Client: How does a binder cover a greasy patch that has acidic side chains right beside it? Nonpolar groups favor burial, while carboxylates resist losing their water unless they find a polar partner. I face that problem with the regulatory protein RecX from Erysipelotrichaceae.

The target sequence: MDQRSRNRAACRKKLIVALVKRGFPAEFGQVIADQLGTEMTMKRMISYLHHDGVYSAEEIVDEMLAILAERDSWQRKHIAEYNNRKYNDLLNFGLGSEDEDEQ

My starting minibinder, 91 residues long: SEEELEEELEILYEGAINIIDDIERIVEEDGDDDDDDVEEVKLLRRDFEASRRKADDDDDEEEEDLSNLPFILPGLILLLIRIRRRRRRRR

Modelled complex:
Amino acid sequence: MDQRSRNRAACRKKLIVALVKRGFPAEFGQVIADQLGTEMTMKRMISYLHHDGVYSAEEIVDEMLAILAERDSWQRKHIAEYNNRKYNDLLNFGLGSEDEDEQ
Amino acid sequence: SEEELEEELEILYEGAINIIDDIERIVEEDGDDDDDDVEEVKLLRRDFEASRRKADDDDDEEEEDLSNLPFILPGLILLLIRIRRRRRRRR
């Protein structure tokens, strides 16, 4: 098991514990963590759970979905920027630029 | 320790009931997008409450109930997520 997997497993455990402390079954935390999937998104959920207040299961699910939607938006933007760079690099390599003077 | 086990079971049952209550309310608020969701929640609640009553009545008659919770809760939670995701996308 590599370091990234260990970090994710530790973060998953923290998230499940945080939800159990708020009165939810461990199974709820397991499903939420599985939907989030990554250390980064789970850390955001843990940070959300640090706020004072009573959260219903609905509110927690809505926040999870908001976190996932934001990550999806970031991923789509990143993929689009990467594809644009690859396309521009292809044009420069084959059509307008002969060497790597370009940065 | 048996007292620790009983406390954990009570927390589990209370959390499950709260989640079931939330899902029923949400299904009612969202209207009748999907009557199957409403029926599924009602059946799961009935099964859960029947299972809990048997444990309270003590028992020897049929013992099986504690094992149903791990299967019922994930399904309910996934249903809640599906309902909230659908509403978030605004059909």

Consultant: None of these binders has been made or assayed, so all structures and binding effects are predictions. Your starting design has no reliably placed binding mode. It is the current lead until a mutant beats it, and each mutant is built on and compared with the lead of the moment.

Client: Is I26F+R84E+R85Y expected to enhance affinity or reduce it?

Consultant: It is expected to reduce it. The mutations put an aromatic ring on binder helix 1 and remove two positive charges from helix 3. Neither version docks convincingly, so contacts cannot explain the decline.

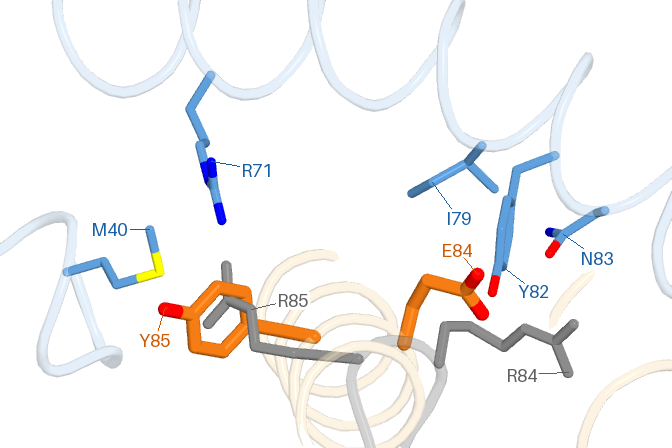
R84E and R85Y (old side chains gray, new orange, target blue), with the old binder laid onto the new pose near target Met40, Arg71, Ile79, Tyr82 and Asn83. Dashes in these pictures mark polar contacts in a single prediction; some don't hold up in repeat predictions, and the text doesn't count them.

Client: Choose one label for R84V: beneficial, detrimental or neutral.

Consultant: Detrimental, by prediction. Valine is uncharged and a poorer helix former than arginine, which may matter in helix 3, but the binder's placement remains uncertain.

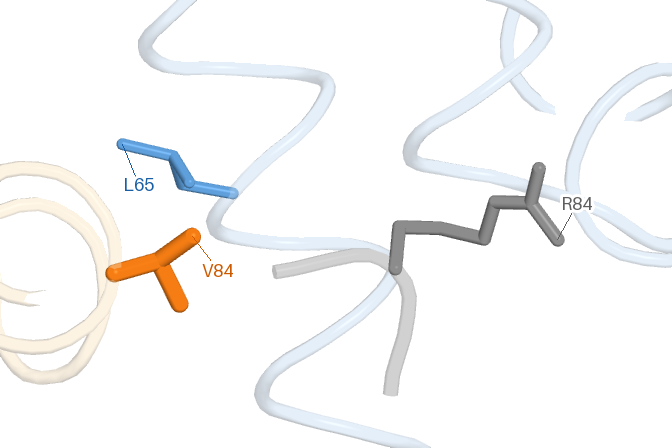
R84V near target Leu65, with the old binder laid onto the new pose.

Client: Would G15M+I77L+L80I mature affinity?

Consultant: No, predicted affinity erodes. Helix 1 gains a long side chain and two helix 3 residues change their branching, with no dependable pose to show which matters.

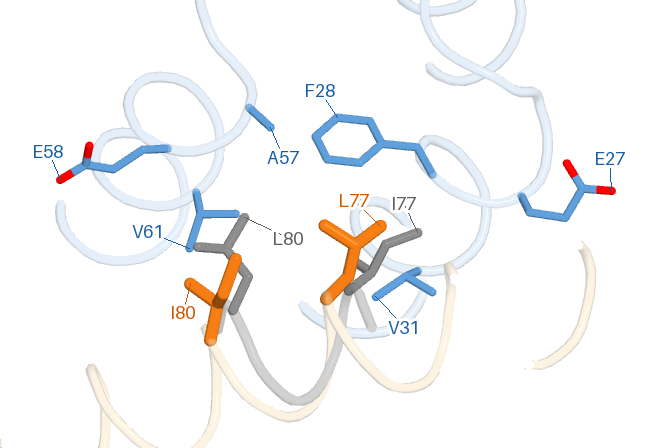
I77L and L80I with target Glu27, Phe28, Val31, Ala57, Glu58 and Val61.

Client: Should I expect L12K+I26E+R84Y to boost binding?

Consultant: No, expect a decline. Two nonpolar helix 1 residues become charged, and a helix 3 arginine turns aromatic. Docking is still unresolved, leaving the cause open, and the starting design stays the current lead.

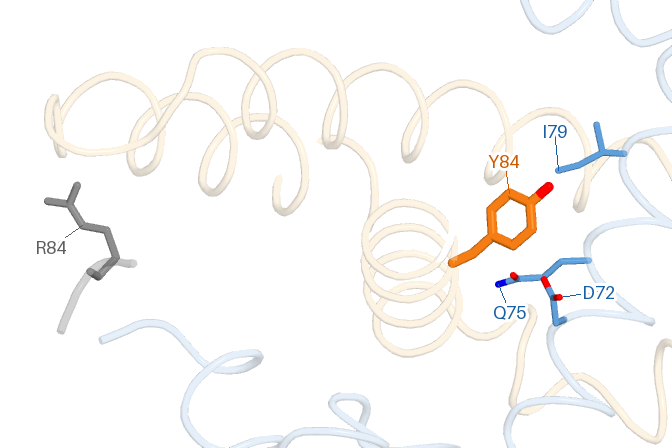
R84Y near target Asp72, Gln75 and Ile79, with the old binder laid onto the new pose.

Client: Imagine a version differing only by P74K. How would its affinity compare?

Consultant: Its predicted affinity is higher, and it becomes the current lead. The binder now has a defined pose, with Lys74 on helix 3 lying against target Glu27, Gln30 and Val31 and hydrogen bonding to Gln30. Proline lacks the backbone NH that helical hydrogen bonding uses, so its removal may help as much as the new contacts do.

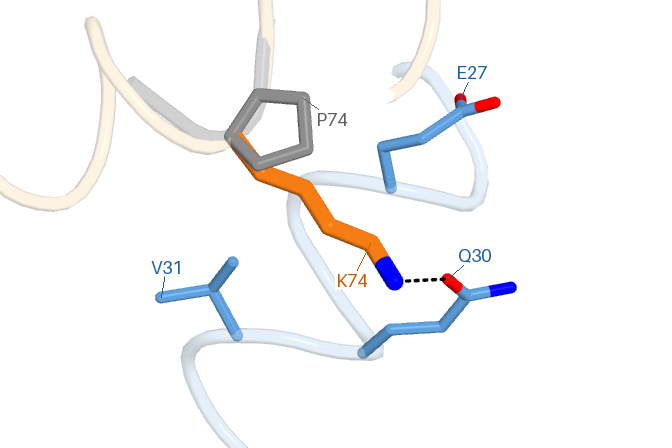
P74K with target Glu27, Gln30 and Val31.

Client: Is I17A likely to be enhancing or reducing?

Consultant: It is expected to be neither, so Ile17 stays. Neither side chain at this helix 1 position keeps contact with the target, which probably explains the tolerance.

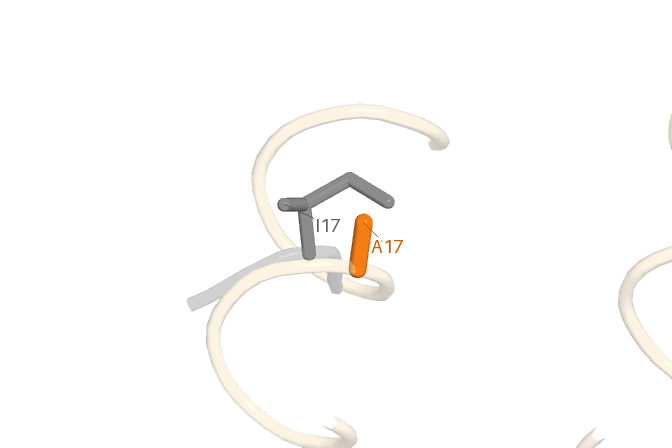
I17A, with no target residue close enough to draw.

Client: Which label fits D22T?

Consultant: Beneficial in the predictions, and it is carried forward. Asp22 on helix 1 grazes target Ser56, Ala57 and Glu58, whereas threonine brushes only Glu58. Removing a negative charge beside that glutamate plausibly eases repulsion. Elsewhere, binder Ile11 settles against target Pro25.

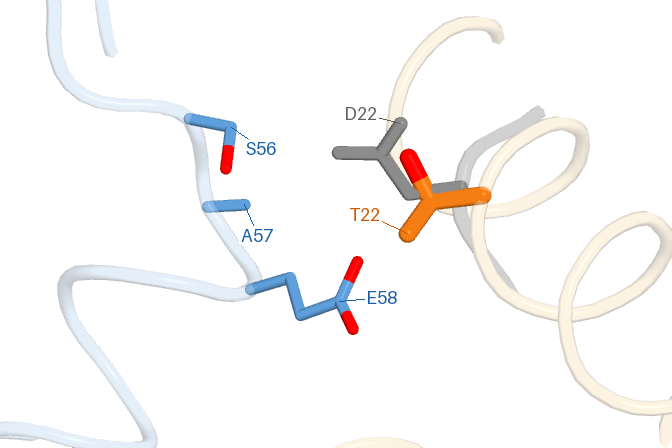
D22T with target Ser56, Ala57 and Glu58.

Client: Would I11L count as affinity-maturing?

Consultant: No, it lowers modelled affinity. Ile11 on helix 1 rests on target Pro25, but leucine hardly reaches it. The two are isomers, so the position of the branch seems to decide the fit here.

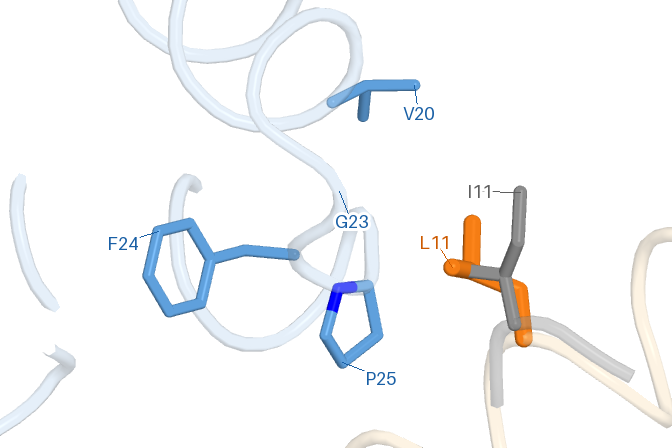
I11L with target Val20, Gly23, Phe24 and Pro25.

Client: Is a boost likely from K74F+R84P+R85H?

Consultant: No, expect a steep decline, with no reliable pose left. In the current lead's helix 3, Lys74 hydrogen bonds to target Gln30, Arg84 forms salt bridges with target Glu58 and Asp62, and Arg85 leans on target Leu65. Phenylalanine and proline cannot supply those polar interactions, and proline may also distort the helix, though no single mutation can be blamed.

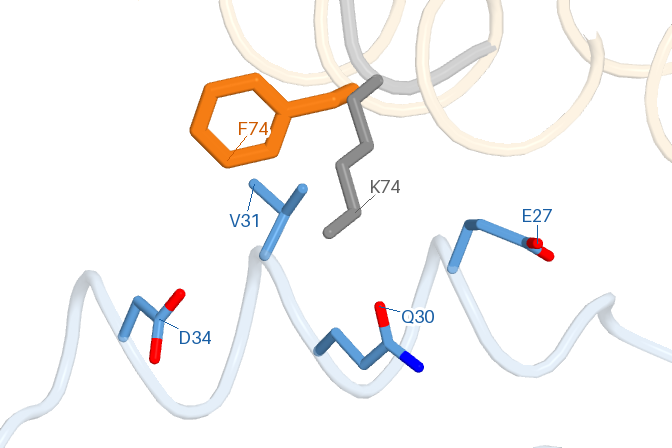
K74F, with the mutant laid onto the earlier design's pose beside target Glu27, Gln30, Val31 and Asp34.

Client: Suppose I19Q is the only difference. How does affinity compare?

Consultant: It is predicted to be far lower, and the docking becomes uncertain. Ile19 on helix 1 only skims target Ala57, too little to explain such a loss. Perhaps a polar amide is poorly tolerated beside the nonpolar patch, or it unsettles the binder's own packing.

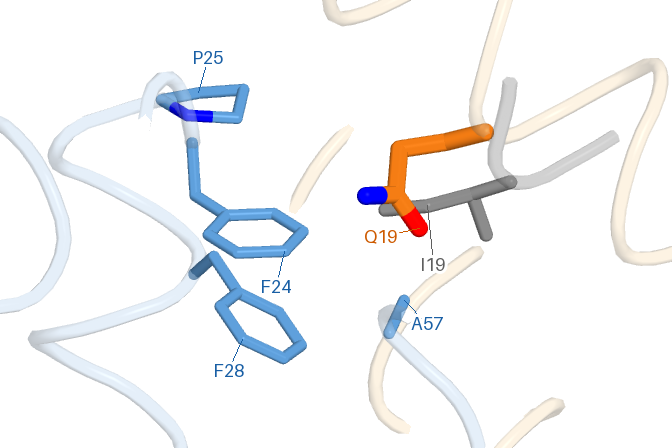
I19Q with target Phe24, Pro25, Phe28 and Ala57.

Client: Should I77T enhance or reduce affinity?

Consultant: Neither is expected, and Ile77 is retained. Both residues contact target Phe28 and Val31 from helix 3. Threonine shares isoleucine's beta branch and has a methyl group, apparently enough to preserve that fit.

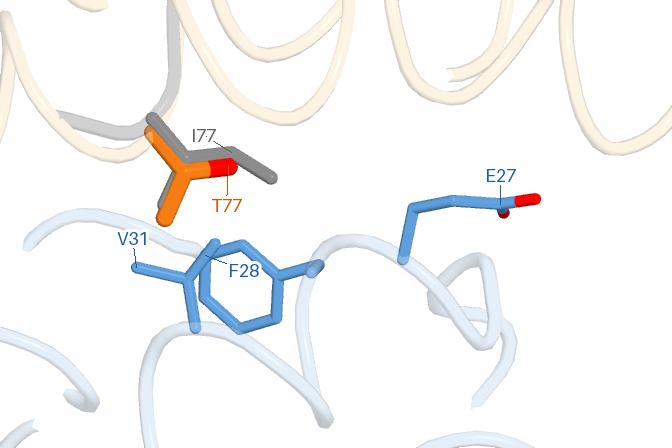
I77T with target Glu27, Phe28 and Val31.

Client: Is P70S beneficial, detrimental or neutral?

Consultant: It is predicted to be beneficial and joins the current lead. Pro70 on helix 3 simply sits against target Glu27, while serine keeps that contact and adds a hydrogen bond. Giving the acid a partner may outweigh two accompanying losses: binder Ile11's packing against target Pro25, and binder Arg84's salt bridge to target Glu58.

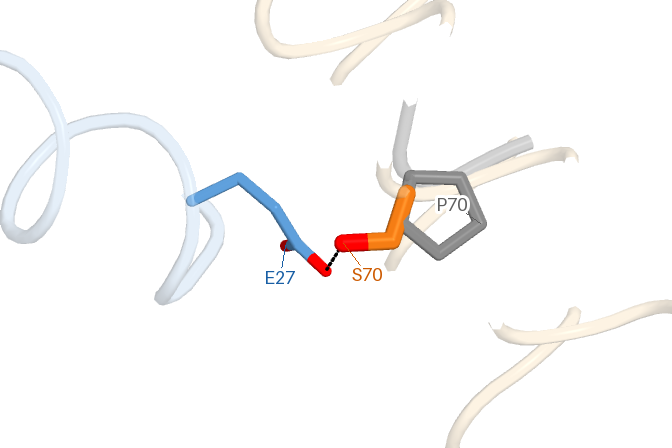
P70S with target Glu27.

Client: Does I77W mature affinity?

Consultant: No, computed affinity falls sharply. Binder Ile77 now meets target Glu27, Phe28 and Val31. Tryptophan keeps the latter two and trades Glu27 for Ala57. Since the smaller threonine is tolerated in the preceding lead, the bulky indole probably crowds the interface.

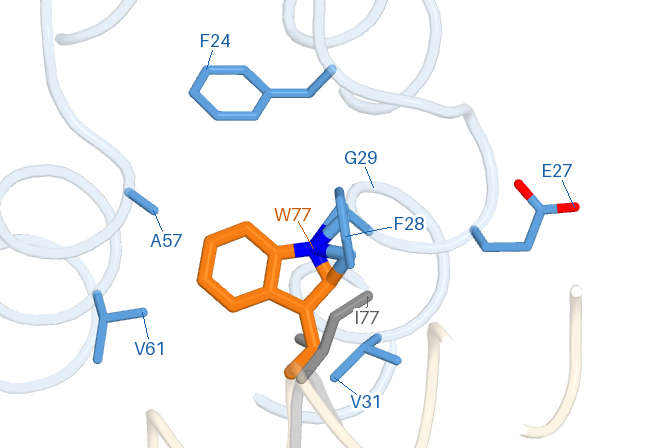
I77W among target Phe24, Glu27, Phe28, Val31, Ala57 and Val61.

Client: Should I expect stronger binding from L73F+L80A+I81V?

Consultant: No, expect much weaker binding and no trustworthy pose. Along helix 3, Leu73 covers target Pro25 and Glu27, Leu80 covers target Ala57 and Val61, and Ile81 covers target Val61 and Met64. Enlarging one while shrinking the others likely spoils a matched nonpolar surface, but their effects cannot be separated.

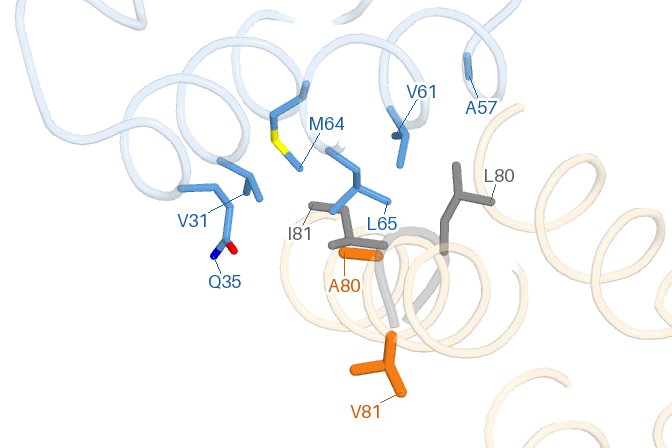
I81V and L80A, with the mutant laid onto the earlier design's pose near target Val31, Gln35, Ala57, Val61, Met64 and Leu65.

Client: Picture the current lead with L12F+R85K+R91Q. Where does its affinity stand?

Consultant: Higher, as modelled, and all three mutations are kept. Phe12 on helix 1 contacts target Glu27 as leucine does. Lys85 on helix 3 retains target Leu65 but loses arginine's hydrogen bond to target Gln35, and binder loop position 91 makes no lasting contact either way. Binder Ile19 newly meets target Pro25, so the gain may reflect a shift in seating, with no one mutation identifiable as the cause.

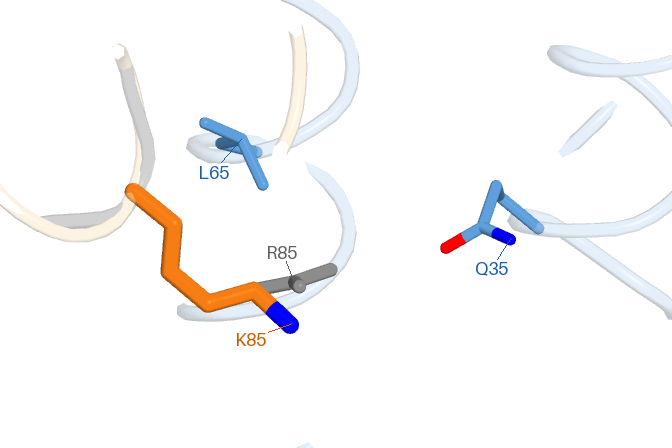
R85K with target Gln35 and Leu65.

Client: Would A16L+L80M+R88H be enhancing or reducing?

Consultant: It is expected to be strongly reducing. Position 16 on helix 1 still only grazes target Pro25. On helix 3, Met80 keeps target Ala57 but loses Val61, while His88 keeps target Leu65 and adds packing and a hydrogen bond with Asp62. Binder Ile81 also leaves target Gln35. Lost packing may outweigh the new bond, though any of the three mutations could be responsible.

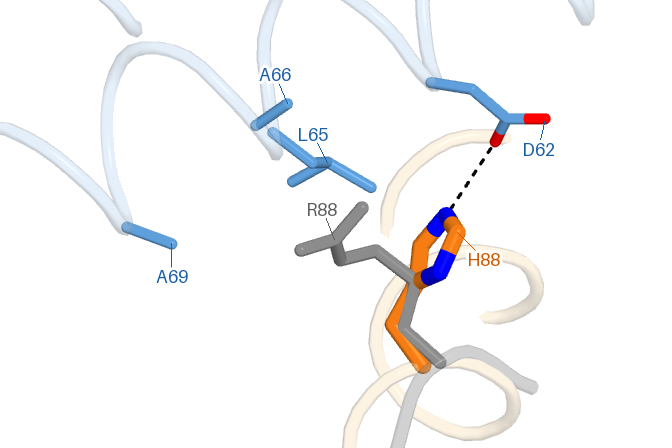
R88H with target Asp62, Leu65, Ala66 and Ala69.

Client: How would you label K74Y?

Consultant: Neutral by prediction, so Lys74 stays. Tyrosine reproduces its contacts with target Glu27, Gln30 and Val31, including the Gln30 hydrogen bond, although binder Leu78 loses touch with target Val31. That suggests a positive charge is dispensable at this helix 3 position.

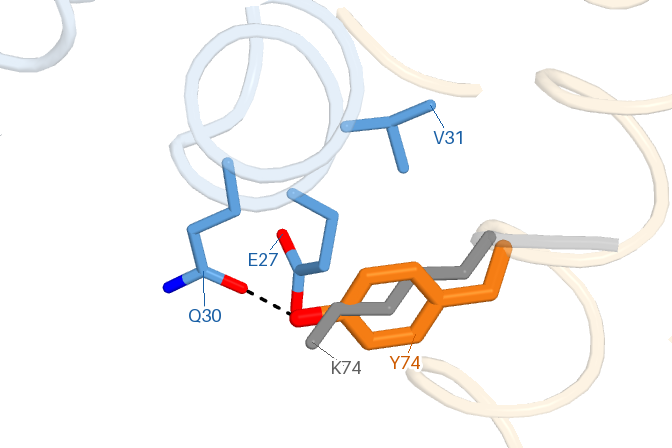
K74Y with target Glu27, Gln30 and Val31.

Client: Is G15A+D56E+E61D an affinity-maturing change?

Consultant: Yes, predicted affinity matures, making this the current lead. Gly15 on helix 1 scarcely reaches target Gly23 and Pro25, whereas alanine nestles against Pro25. Binder Ile19 gains target Ala57, and binder Phe12 leaves target Glu27. Binder positions 56, on helix 2, and 61, in a loop, have no persistent target contact. Alanine's methyl group and helix preference are therefore the likeliest explanation, though no mutant isolates them.

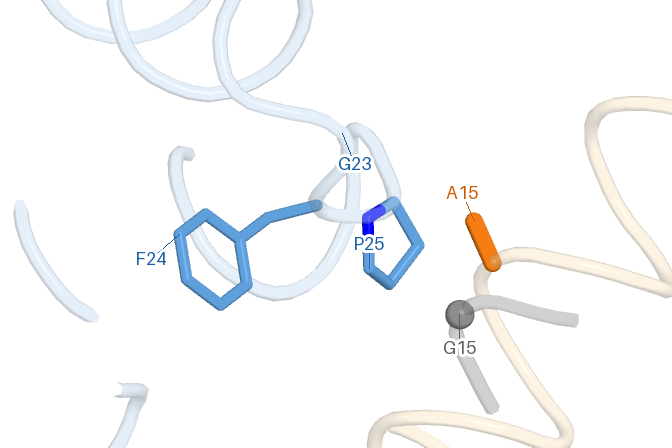
G15A with target Gly23, Phe24 and Pro25.

Client: Can I expect E8Q+A16S+I77T to boost binding?

Consultant: No, expect a decline, and the current lead stands. On helix 1, position 8 makes no stable contact and position 16 just brushes target Pro25, before and after. Binder Thr77 keeps target Phe28 and Val31 but lacks isoleucine's contact with Glu27. I77T alone is neutral in an earlier lead, so the cost may come from its companions or from the changed surroundings.

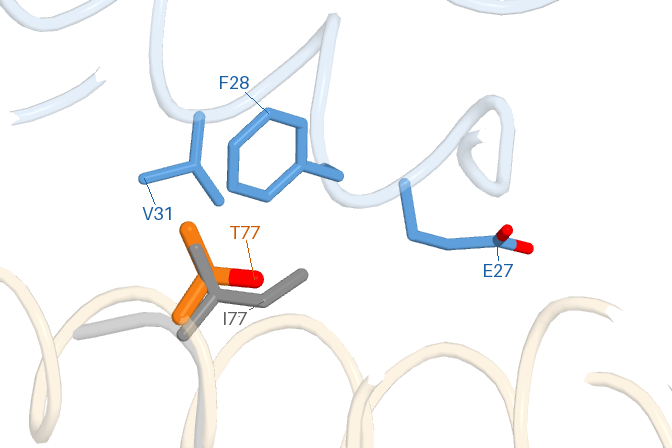
I77T beside target Glu27, Phe28 and Val31.

Client: Which design comes out best overall?

Consultant: The one carrying P74K, D22T, P70S, L12F+R85K+R91Q and G15A+D56E+E61D. It is predicted to bind far better than the start, with a confidently modelled interface.

Its sequence: SEEELEEELEIFYEAAINIIDTIERIVEEDGDDDDDDVEEVKLLRRDFEASRRKAEDDDDDEEEDLSNLSFILKGLILLLIRIRKRRRRRQ

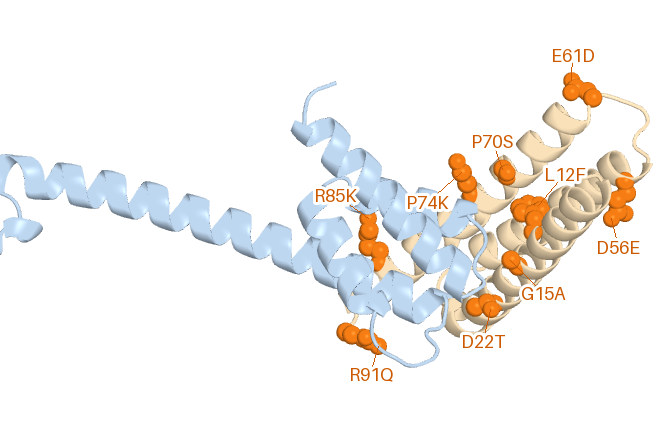
The whole final complex, with the target pale blue, the binder pale orange and side chains that differ from the start as orange spheres.

Client: So what does this target want from a binder?

Consultant: The predictions favor an aliphatic stripe on helix 3. Binder Leu73, Ile77, Leu78, Leu80 and Ile81 together cover target Pro25, Phe28, Val31, Ala57, Val61 and Met64. Helix 1 completes the cover, with a small Ala15 against target Pro25 and a nonpolar Ile19 against target Pro25, Phe28 and Ala57.

Around that core, they favor polar partners: binder Ser70 for target Glu27, and a long hydrogen-bonding residue at binder position 74, lysine or tyrosine, for target Gln30. Binder Arg25 and Arg84 form salt bridges with target Glu58 and Asp62 respectively. Binder Ile26 also rests against target Glu58, while binder Lys85 and Arg88 lie along target Leu65.

They disfavor proline in helix 3, an acid at binder position 22, glutamine at 19, a bulky ring at 77 and leucine in place of Ile11. Every mutant replacing binder Leu80 or Arg84 also fares worse, although mostly alongside other mutations, so keeping both is the cautious choice.